The starting design is a 63-residue helical minibinder, set against the C-terminal domain-containing portion of a protein from Gammaproteobacteria annotated as an extracellular endo-alpha-(1->5)-L-arabinanase.

Starting binder: MLEEIKKKLEKGPSEEEIEKLQKRYSPDDPEYDVLSVIAELIKNNKPGPKTAKKILDILLDIQ

Target: MKKALTILLSMLLAGIAHGADLSSASLSGKWTFTHMILDGEKTVPVNLGMEFLPSGEVVNYSRAGKEKNRGNYVIDQGVITYTDKRGPQRWEVKQFDGDTLIVDHKGAEMFFTRP

Folding the sequences together gives this model.
Amino acid sequence: MKKALTILLSMLLAGIAHGADLSSASLSGKWTFTHMILDGEKTVPVNLGMEFLPSGEVVNYSRAGKEKNRGNYVIDQGVITYTDKRGPQRWEVKQFDGDTLIVDHKGAEMFFTRP
Amino acid sequence: MLEEIKKKLEKGPSEEEIEKLQKRYSPDDPEYDVLSVIAELIKNNKPGPKTAKKILDILLDIQ
């Protein structure tokens, strides 16, 4: 019995360590999509608000701060899958530190920061 | 409305043409902010039609 508990606890801790940086909890809250870099070269200012909810929803905001629509997200192994009525989109996470998020989508690096 | 924007972008529009198209939308419409981003980019850098369509495609995935 003690050996089984020790093994279970170790596996639980290892799982926590692997998922600690990017999760629904750490991604949740408001972000600003500040800009994107196309093809590693062209910077395109954007400045749109986005909010990830613990429910698995994403709220998209106008530049004026009004809710426009919602999508859904799932996080799996450094990929955020964003889904709306246009279907699923894969965002490959390049950097995440809780206050900065950089994803690759369709050859663009999309930059998000906390407001 | 999405197809209309894509069709206009294929022709390599000026900033004025994008702003005219934008007047068909209210500021609360998703298309309005997307057209603002494109108009700002044209003003500063005049992207080719292929680049403008890529920007549209990416921005509409989050609208």

The binder lays its third and fourth helices across the target's strands. Binder I55, I58, L59 and I62 cover a hydrophobic patch that includes target F33, M36, L38, V44 and W91. Around it, binder D28, D33, E40 and D61 pair with target lysines and arginines. All structures and binding effects here come from evaluating computer models, not from measurement.

Each design alters the reference, meaning the best design so far. Changes always name binder residues.

Is V37I+L41A+N45V expected to increase the binder's affinity for the target?

Result: Yes, a large increase is expected. Binder V37 only grazes the target, whereas the longer isoleucine settles against target V46 and L48. Binder V45 now rests on target K42, while A41 draws back from target V44. Better hydrophobic fit along helix 3 probably outweighs the lost salt bridge between binder D33 and target K68. This design becomes the reference.

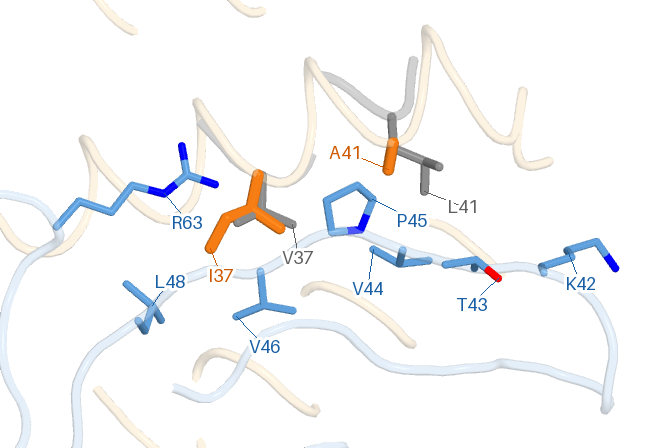
V37I and L41A near target V44, V46 and L48, with old side chains gray, new ones orange and target residues blue. Throughout, dashed lines are the polar contacts of just the one model drawn; only those that persist from model to model count as bonds in the text.

Could P47V+T51Q+I58V cost the binder some of its grip?

Result: No, the predicted grip tightens. In helix 4, binder Q51 reaches farther than threonine, lying against target L38 and hydrogen bonding to target D39 and K42. The smaller binder V58 keeps target M36 and trades K106 for H105 and M110, while loop residue V47 only skims the surface. The glutamine's added reach is a plausible contributor, and all three changes carry forward.

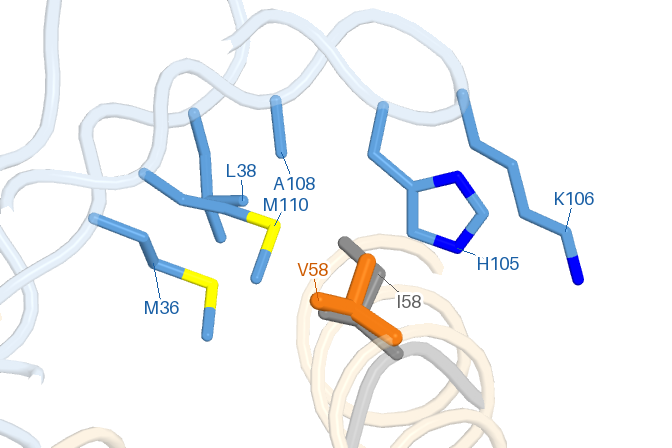
I58V beside target M36, H105, K106 and M110.

With V47D+L59V, is binding tightened or loosened?

Result: Greatly loosened, by the look of the model. Binder L59 lies on target F33 and M36, but the shorter valine hardly reaches M36. D47 gives up the loop's light contact, and binder Q51 loses its hydrogen bond to target D39. Underfilling the hydrophobic patch is one likely cause.

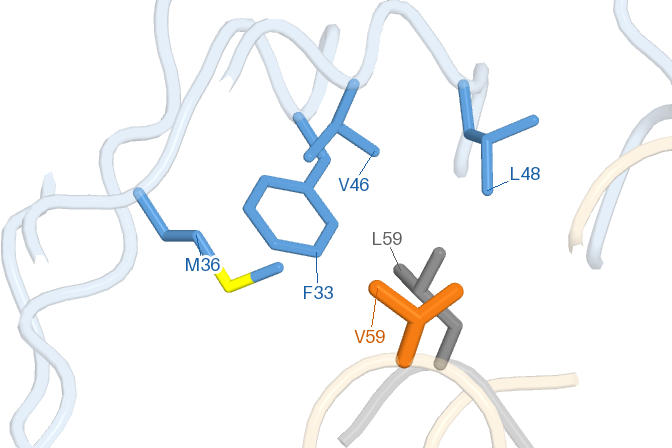
L59V facing target F33, M36 and V46.

Is P30L+D33F+D57Q expected to raise affinity?

Result: No; a large decrease is expected. Binder D33, in helix 3, sits against target L48 and hydrogen bonds to the backbone of target R63. Phenylalanine cannot make that bond and finds no lasting contact. Binder L30 stays marginal, and Q57 loses aspartate's faint contact with target R86 and K106. The binder moves on the target, suggesting that D33 helps locate it.

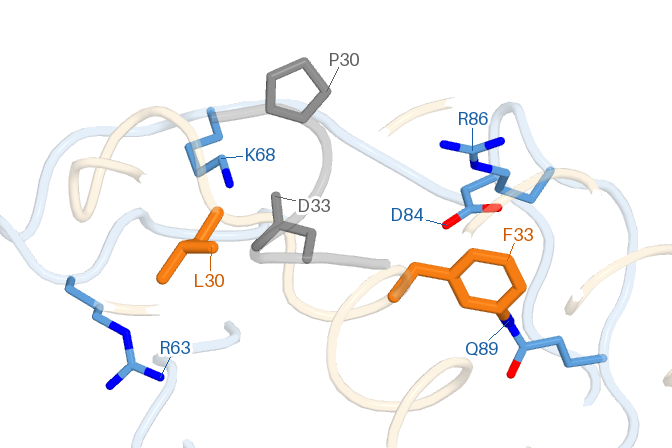
D33F and P30L with target R63, K68 and R86, the old binder overlaid on the new pose.

Could K46E+I55M+D61T weaken the grip?

Result: Yes, the predicted grip loosens sharply, and the model cannot place the binder reliably. In the reference, binder D61 pairs with target R86 and K106, I55 sits in the hydrophobic patch, and the K46 backbone bonds to target K42. Losing the charge at 61 could be costly, but the three changes cannot be separated.

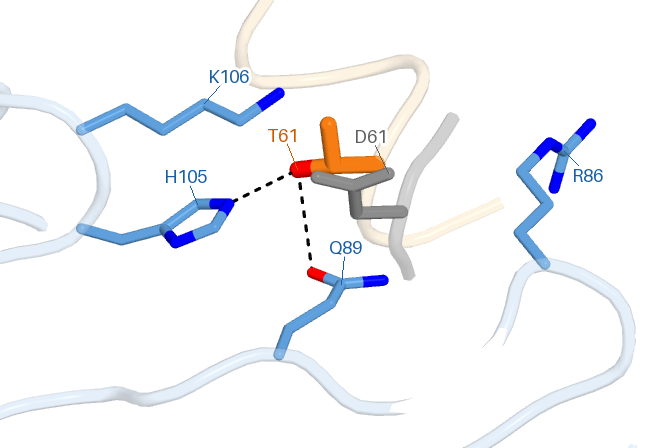
D61T among target R86, Q89, H105 and K106.

With V47Q+Q63M, is binding tightened or loosened?

Result: Loosened, according to the prediction. The binder's terminal Q63 makes a backbone hydrogen bond with target N69, whereas methionine merely brushes that area. Binder Q47 does not engage, and its neighbors V45 and K46 let go of target K42. New contacts from binder E40 and Q51 apparently fail to compensate.

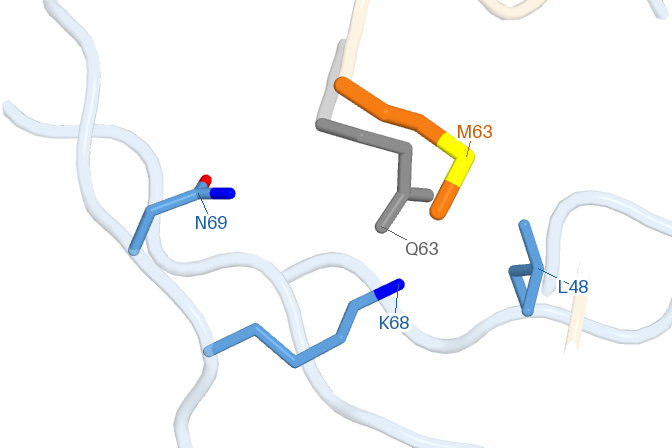
Q63M near target L48, K68 and N69.

Is K54N+L60E expected to increase affinity?

Result: Yes, an increase is expected. Binder L60 scarcely meets target R86, but glutamate lies along it and forms a salt bridge. Binder N54 keeps lysine's hydrogen bond to the backbone of target K106 while removing a positive charge beside it. Both changes plausibly suit this basic edge of the site, and both join the reference.

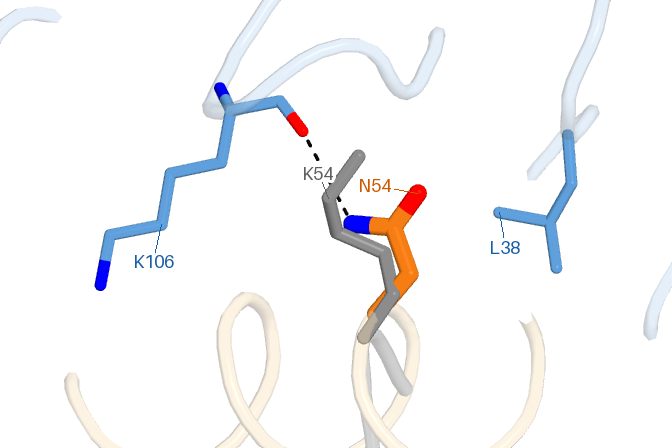
K54N beside target L38 and K106.

Could K46D+V47D+Q63D cost the binder some grip?

Result: Yes, the modelled grip loosens greatly. Both loop aspartates lose touch with the target, ending the backbone bond from binder 46 to target K42. Binder D63 forfeits glutamine's bonds to target K68 and N69, and the binder sits differently. Negative charge alone seems insufficient, even near lysines.

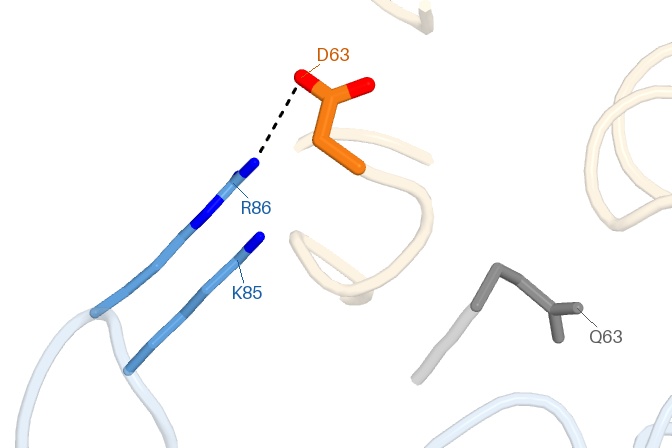
Q63D near target K85 and R86, the old binder overlaid on the new pose.

With P30A+I55Y, is binding tightened or loosened?

Result: Much looser, by the look of the model. Binder position 30 stays at the fringe, near target K68. Binder Y55 meets the same target M36, L38 and V44 as isoleucine, but binder Q51 and N54 lose their hydrogen bonds to target D39 and K106. The bulky ring may disturb the seating of helix 4.

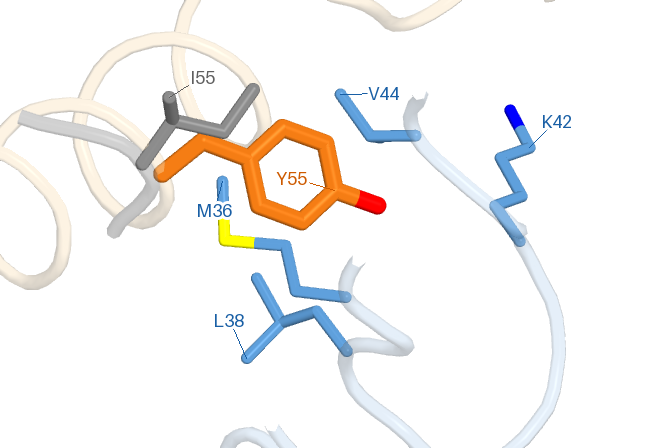
I55Y against target M36, L38 and V44.

Is I37F+V58I expected to improve affinity?

Result: No; a large decrease is expected. Binder F37 keeps isoleucine's partners, yet nearby binder D33 loses its hold on target L48 and R63, and D28 its salt bridge to target K66. Binder I58 exchanges target F33 for H105 and K106. The losses cluster around the start of helix 3, suggesting that the phenylalanine crowds it.

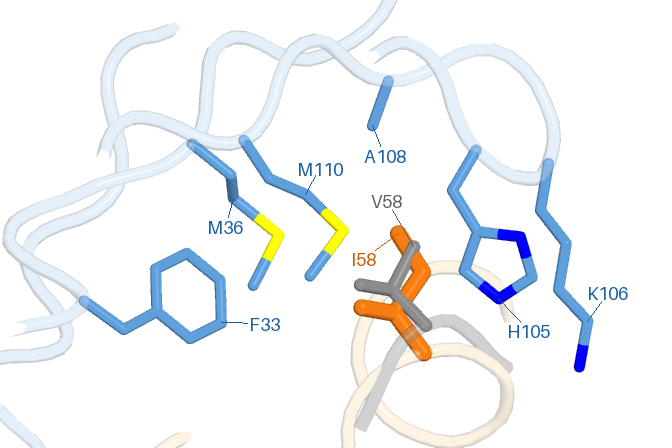
V58I among target F33, M36, H105, K106 and M110.

Could V58I+I62M+Q63E weaken the grip?

Result: No, the predicted grip stays about as before. Binder M62 still covers target F33 and W91, while E63 forms a salt bridge with target K68 and keeps the backbone bond to target N69. Isoleucine at binder 58 is tolerable in this company, which adds to the suspicion on I37F in the previous design. The reference is unchanged.

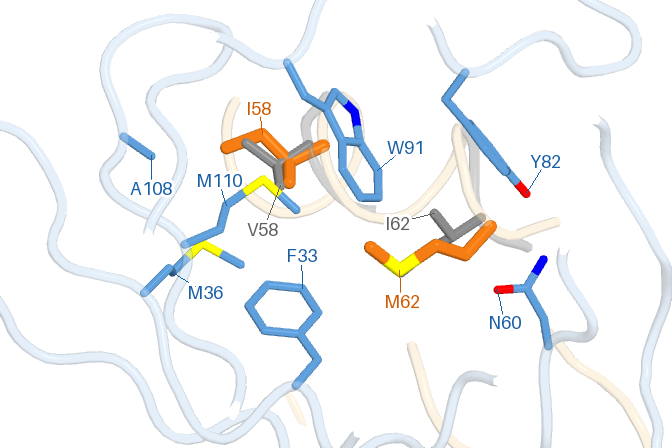
I62M and V58I near target F33, M36, W91 and M110.

With K46M+L59Q+D61Q, is binding tightened or loosened?

Result: Severely loosened in the prediction, with no dependable binding arrangement. Binder Q59 puts a polar group where leucine covered target M36. Binder Q61 lacks the charge that paired with target K106, and M46 alters the loop beside target K42. Any of these could contribute.

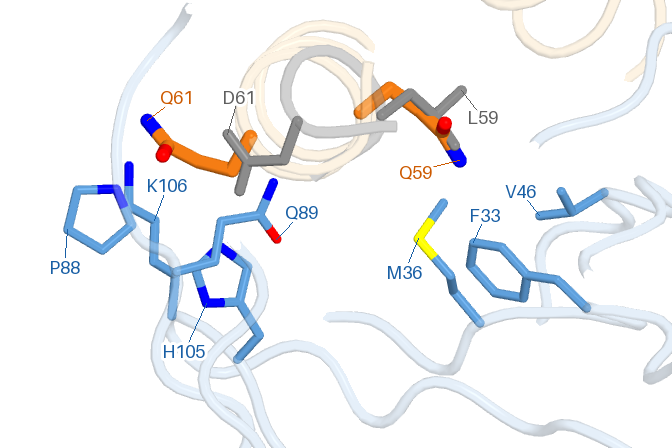
D61Q and L59Q with target F33, M36, H105 and K106.

Is V45E+K46E expected to increase affinity?

Result: No; a decrease is expected. Both binder glutamates make backbone hydrogen bonds with target K42, but neither forms a salt bridge. Binder 45 keeps target T43 and stops resting on K42. Valine may suit the nonpolar stem of that lysine better, though the contacts change too little to be sure.

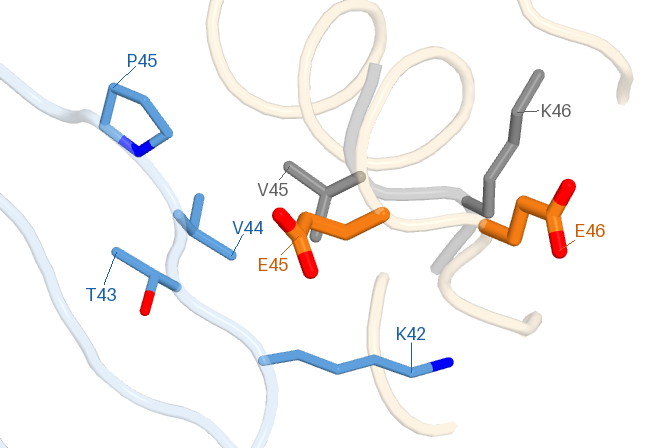
V45E and K46E beside target K42 and T43.

Could M1P+K8A cost the binder some grip?

Result: No, the predicted grip tightens. Binder P1 only grazes target R86, and position 8, in helix 1, stays clear of the target with either side chain. The contacts do not explain the gain, although alanine generally favors helices. Both changes enter the reference.

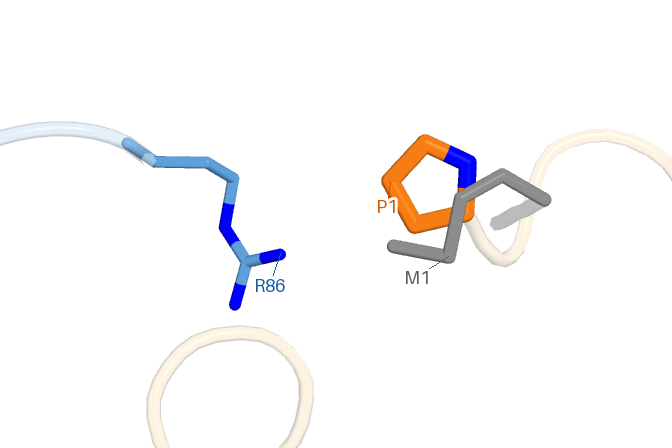
M1P near target R86.

With R24G+I42V, is binding tightened or loosened?

Result: Loosened, by the look of the model. Neither binder position holds the target before or after. Glycine in helix 2 and a smaller side chain in helix 3 might weaken the binder's own fold.

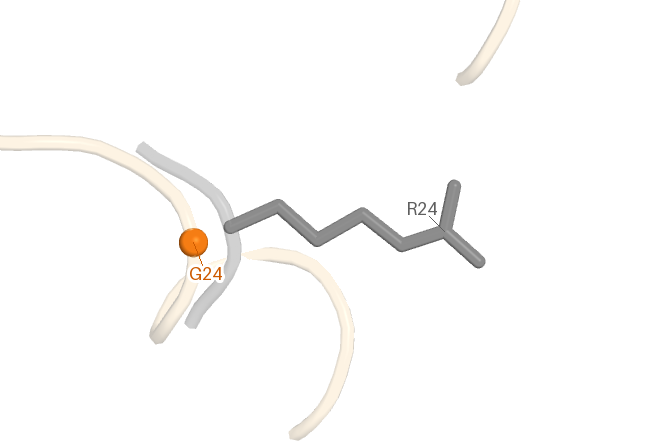
R24G, with no target residue near enough to show.

Is S36E+K46G expected to raise affinity?

Result: No; little change is expected. Binder E36 gains a salt bridge with target R63, which serine hardly reached, while G46 loses the backbone bond to target K42. The effects may cancel, or both may be small. Neither change is kept.

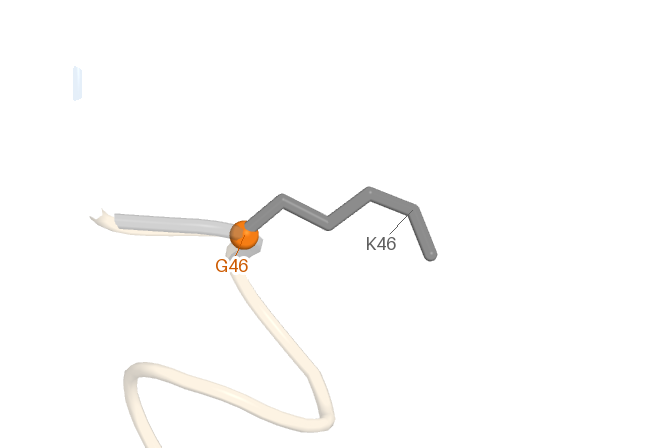
K46G, with no target residue close enough to draw.

Could P1Q+D33W+D61S weaken the grip?

Result: Yes, the predicted grip loosens greatly. Binder W33 touches target R63 but loses the hydrogen bond to it and the contact with target L48. Binder S61 retains only a backbone bond with target Y82, giving up Q89, H105 and K106. Binder Q1 remains peripheral, so the two lost aspartates are the likelier causes.

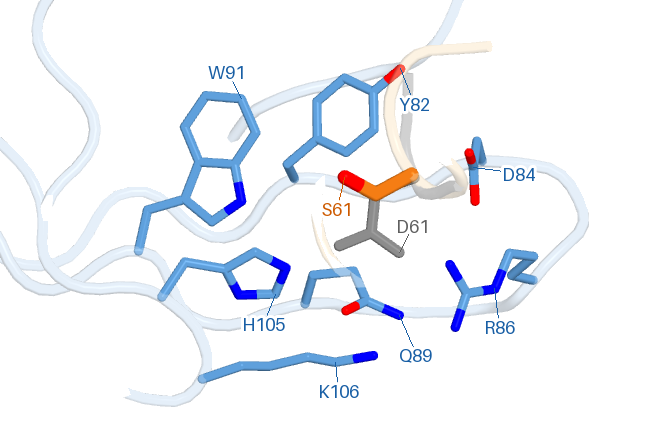
D61S among target Y82, Q89, H105 and K106.

With A41I+I55V, is binding tightened or loosened?

Result: Greatly loosened, in the prediction. Both binder positions keep their partners, including target V44, but binder I37 leaves target L48 and binder V45 leaves target T43. Extra bulk at 41 may displace helix 3, or valine at 55 may underfill the patch.

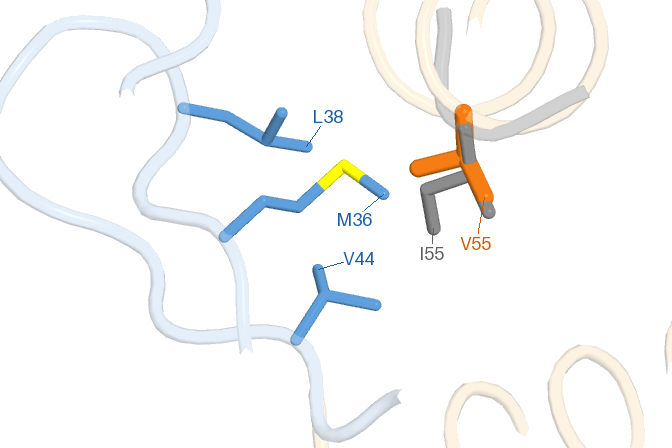
I55V against target M36, L38 and V44.

Is E19L+S36E+K46G expected to increase affinity?

Result: No; essentially no change is expected. Binder E36 again pairs with target R63, and this time G46 keeps the backbone bond to target K42. Compared with S36E+K46G alone, E19L, in helix 2 and away from the target, adds nothing evident. The reference stands.

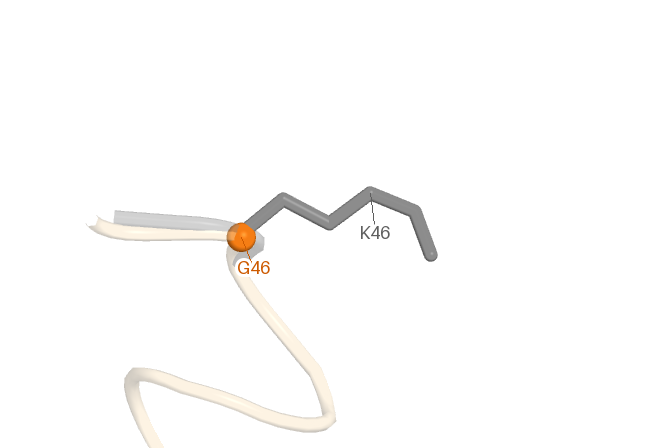
K46G, without any target residue in drawing range.

The best design is therefore the one completed by M1P+K8A, carrying M1P+K8A+V37I+L41A+N45V+P47V+T51Q+K54N+I58V+L60E. Its modelled interface is confident, and it is predicted to bind far better than the start.

Final binder: PLEEIKKALEKGPSEEEIEKLQKRYSPDDPEYDVLSIIAEAIKNVKVGPKQAKNILDVLEDIQ

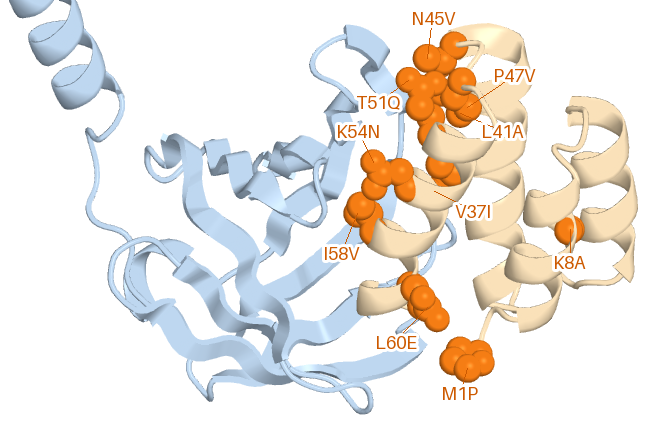
The final complex, with the target pale blue, the binder pale orange and side chains that differ from the start as orange spheres.

The predictions favor a closely fitted aliphatic center. Binder I55, V58, L59 and I62 cover target F33, M36, L38, V44 and W91, with some latitude for isoleucine at 58 and methionine at 62. Helix 3 does well with I37 against target V46 and L48, a small A41 over target V44, and V45 beside target K42 and T43.

Around that center, they favor well-placed polar groups: binder D33 at the backbone of target R63, D28 at target K66, Q51 at target D39, N54 and D61 at target K106, and E60 at target R86. At binder 63, glutamine or glutamate reaches target K68.

Designs fare poorly in the models when they replace binder D33 or D61, put aromatic rings at 37 or 55, shorten 55 or 59, make 59 polar, or place acids at 45 to 47. These changes all came in combinations, so each is a warning rather than a proven cause. An extra salt bridge, as at binder 36, does not guarantee a predicted gain, and positions away from the target can still matter.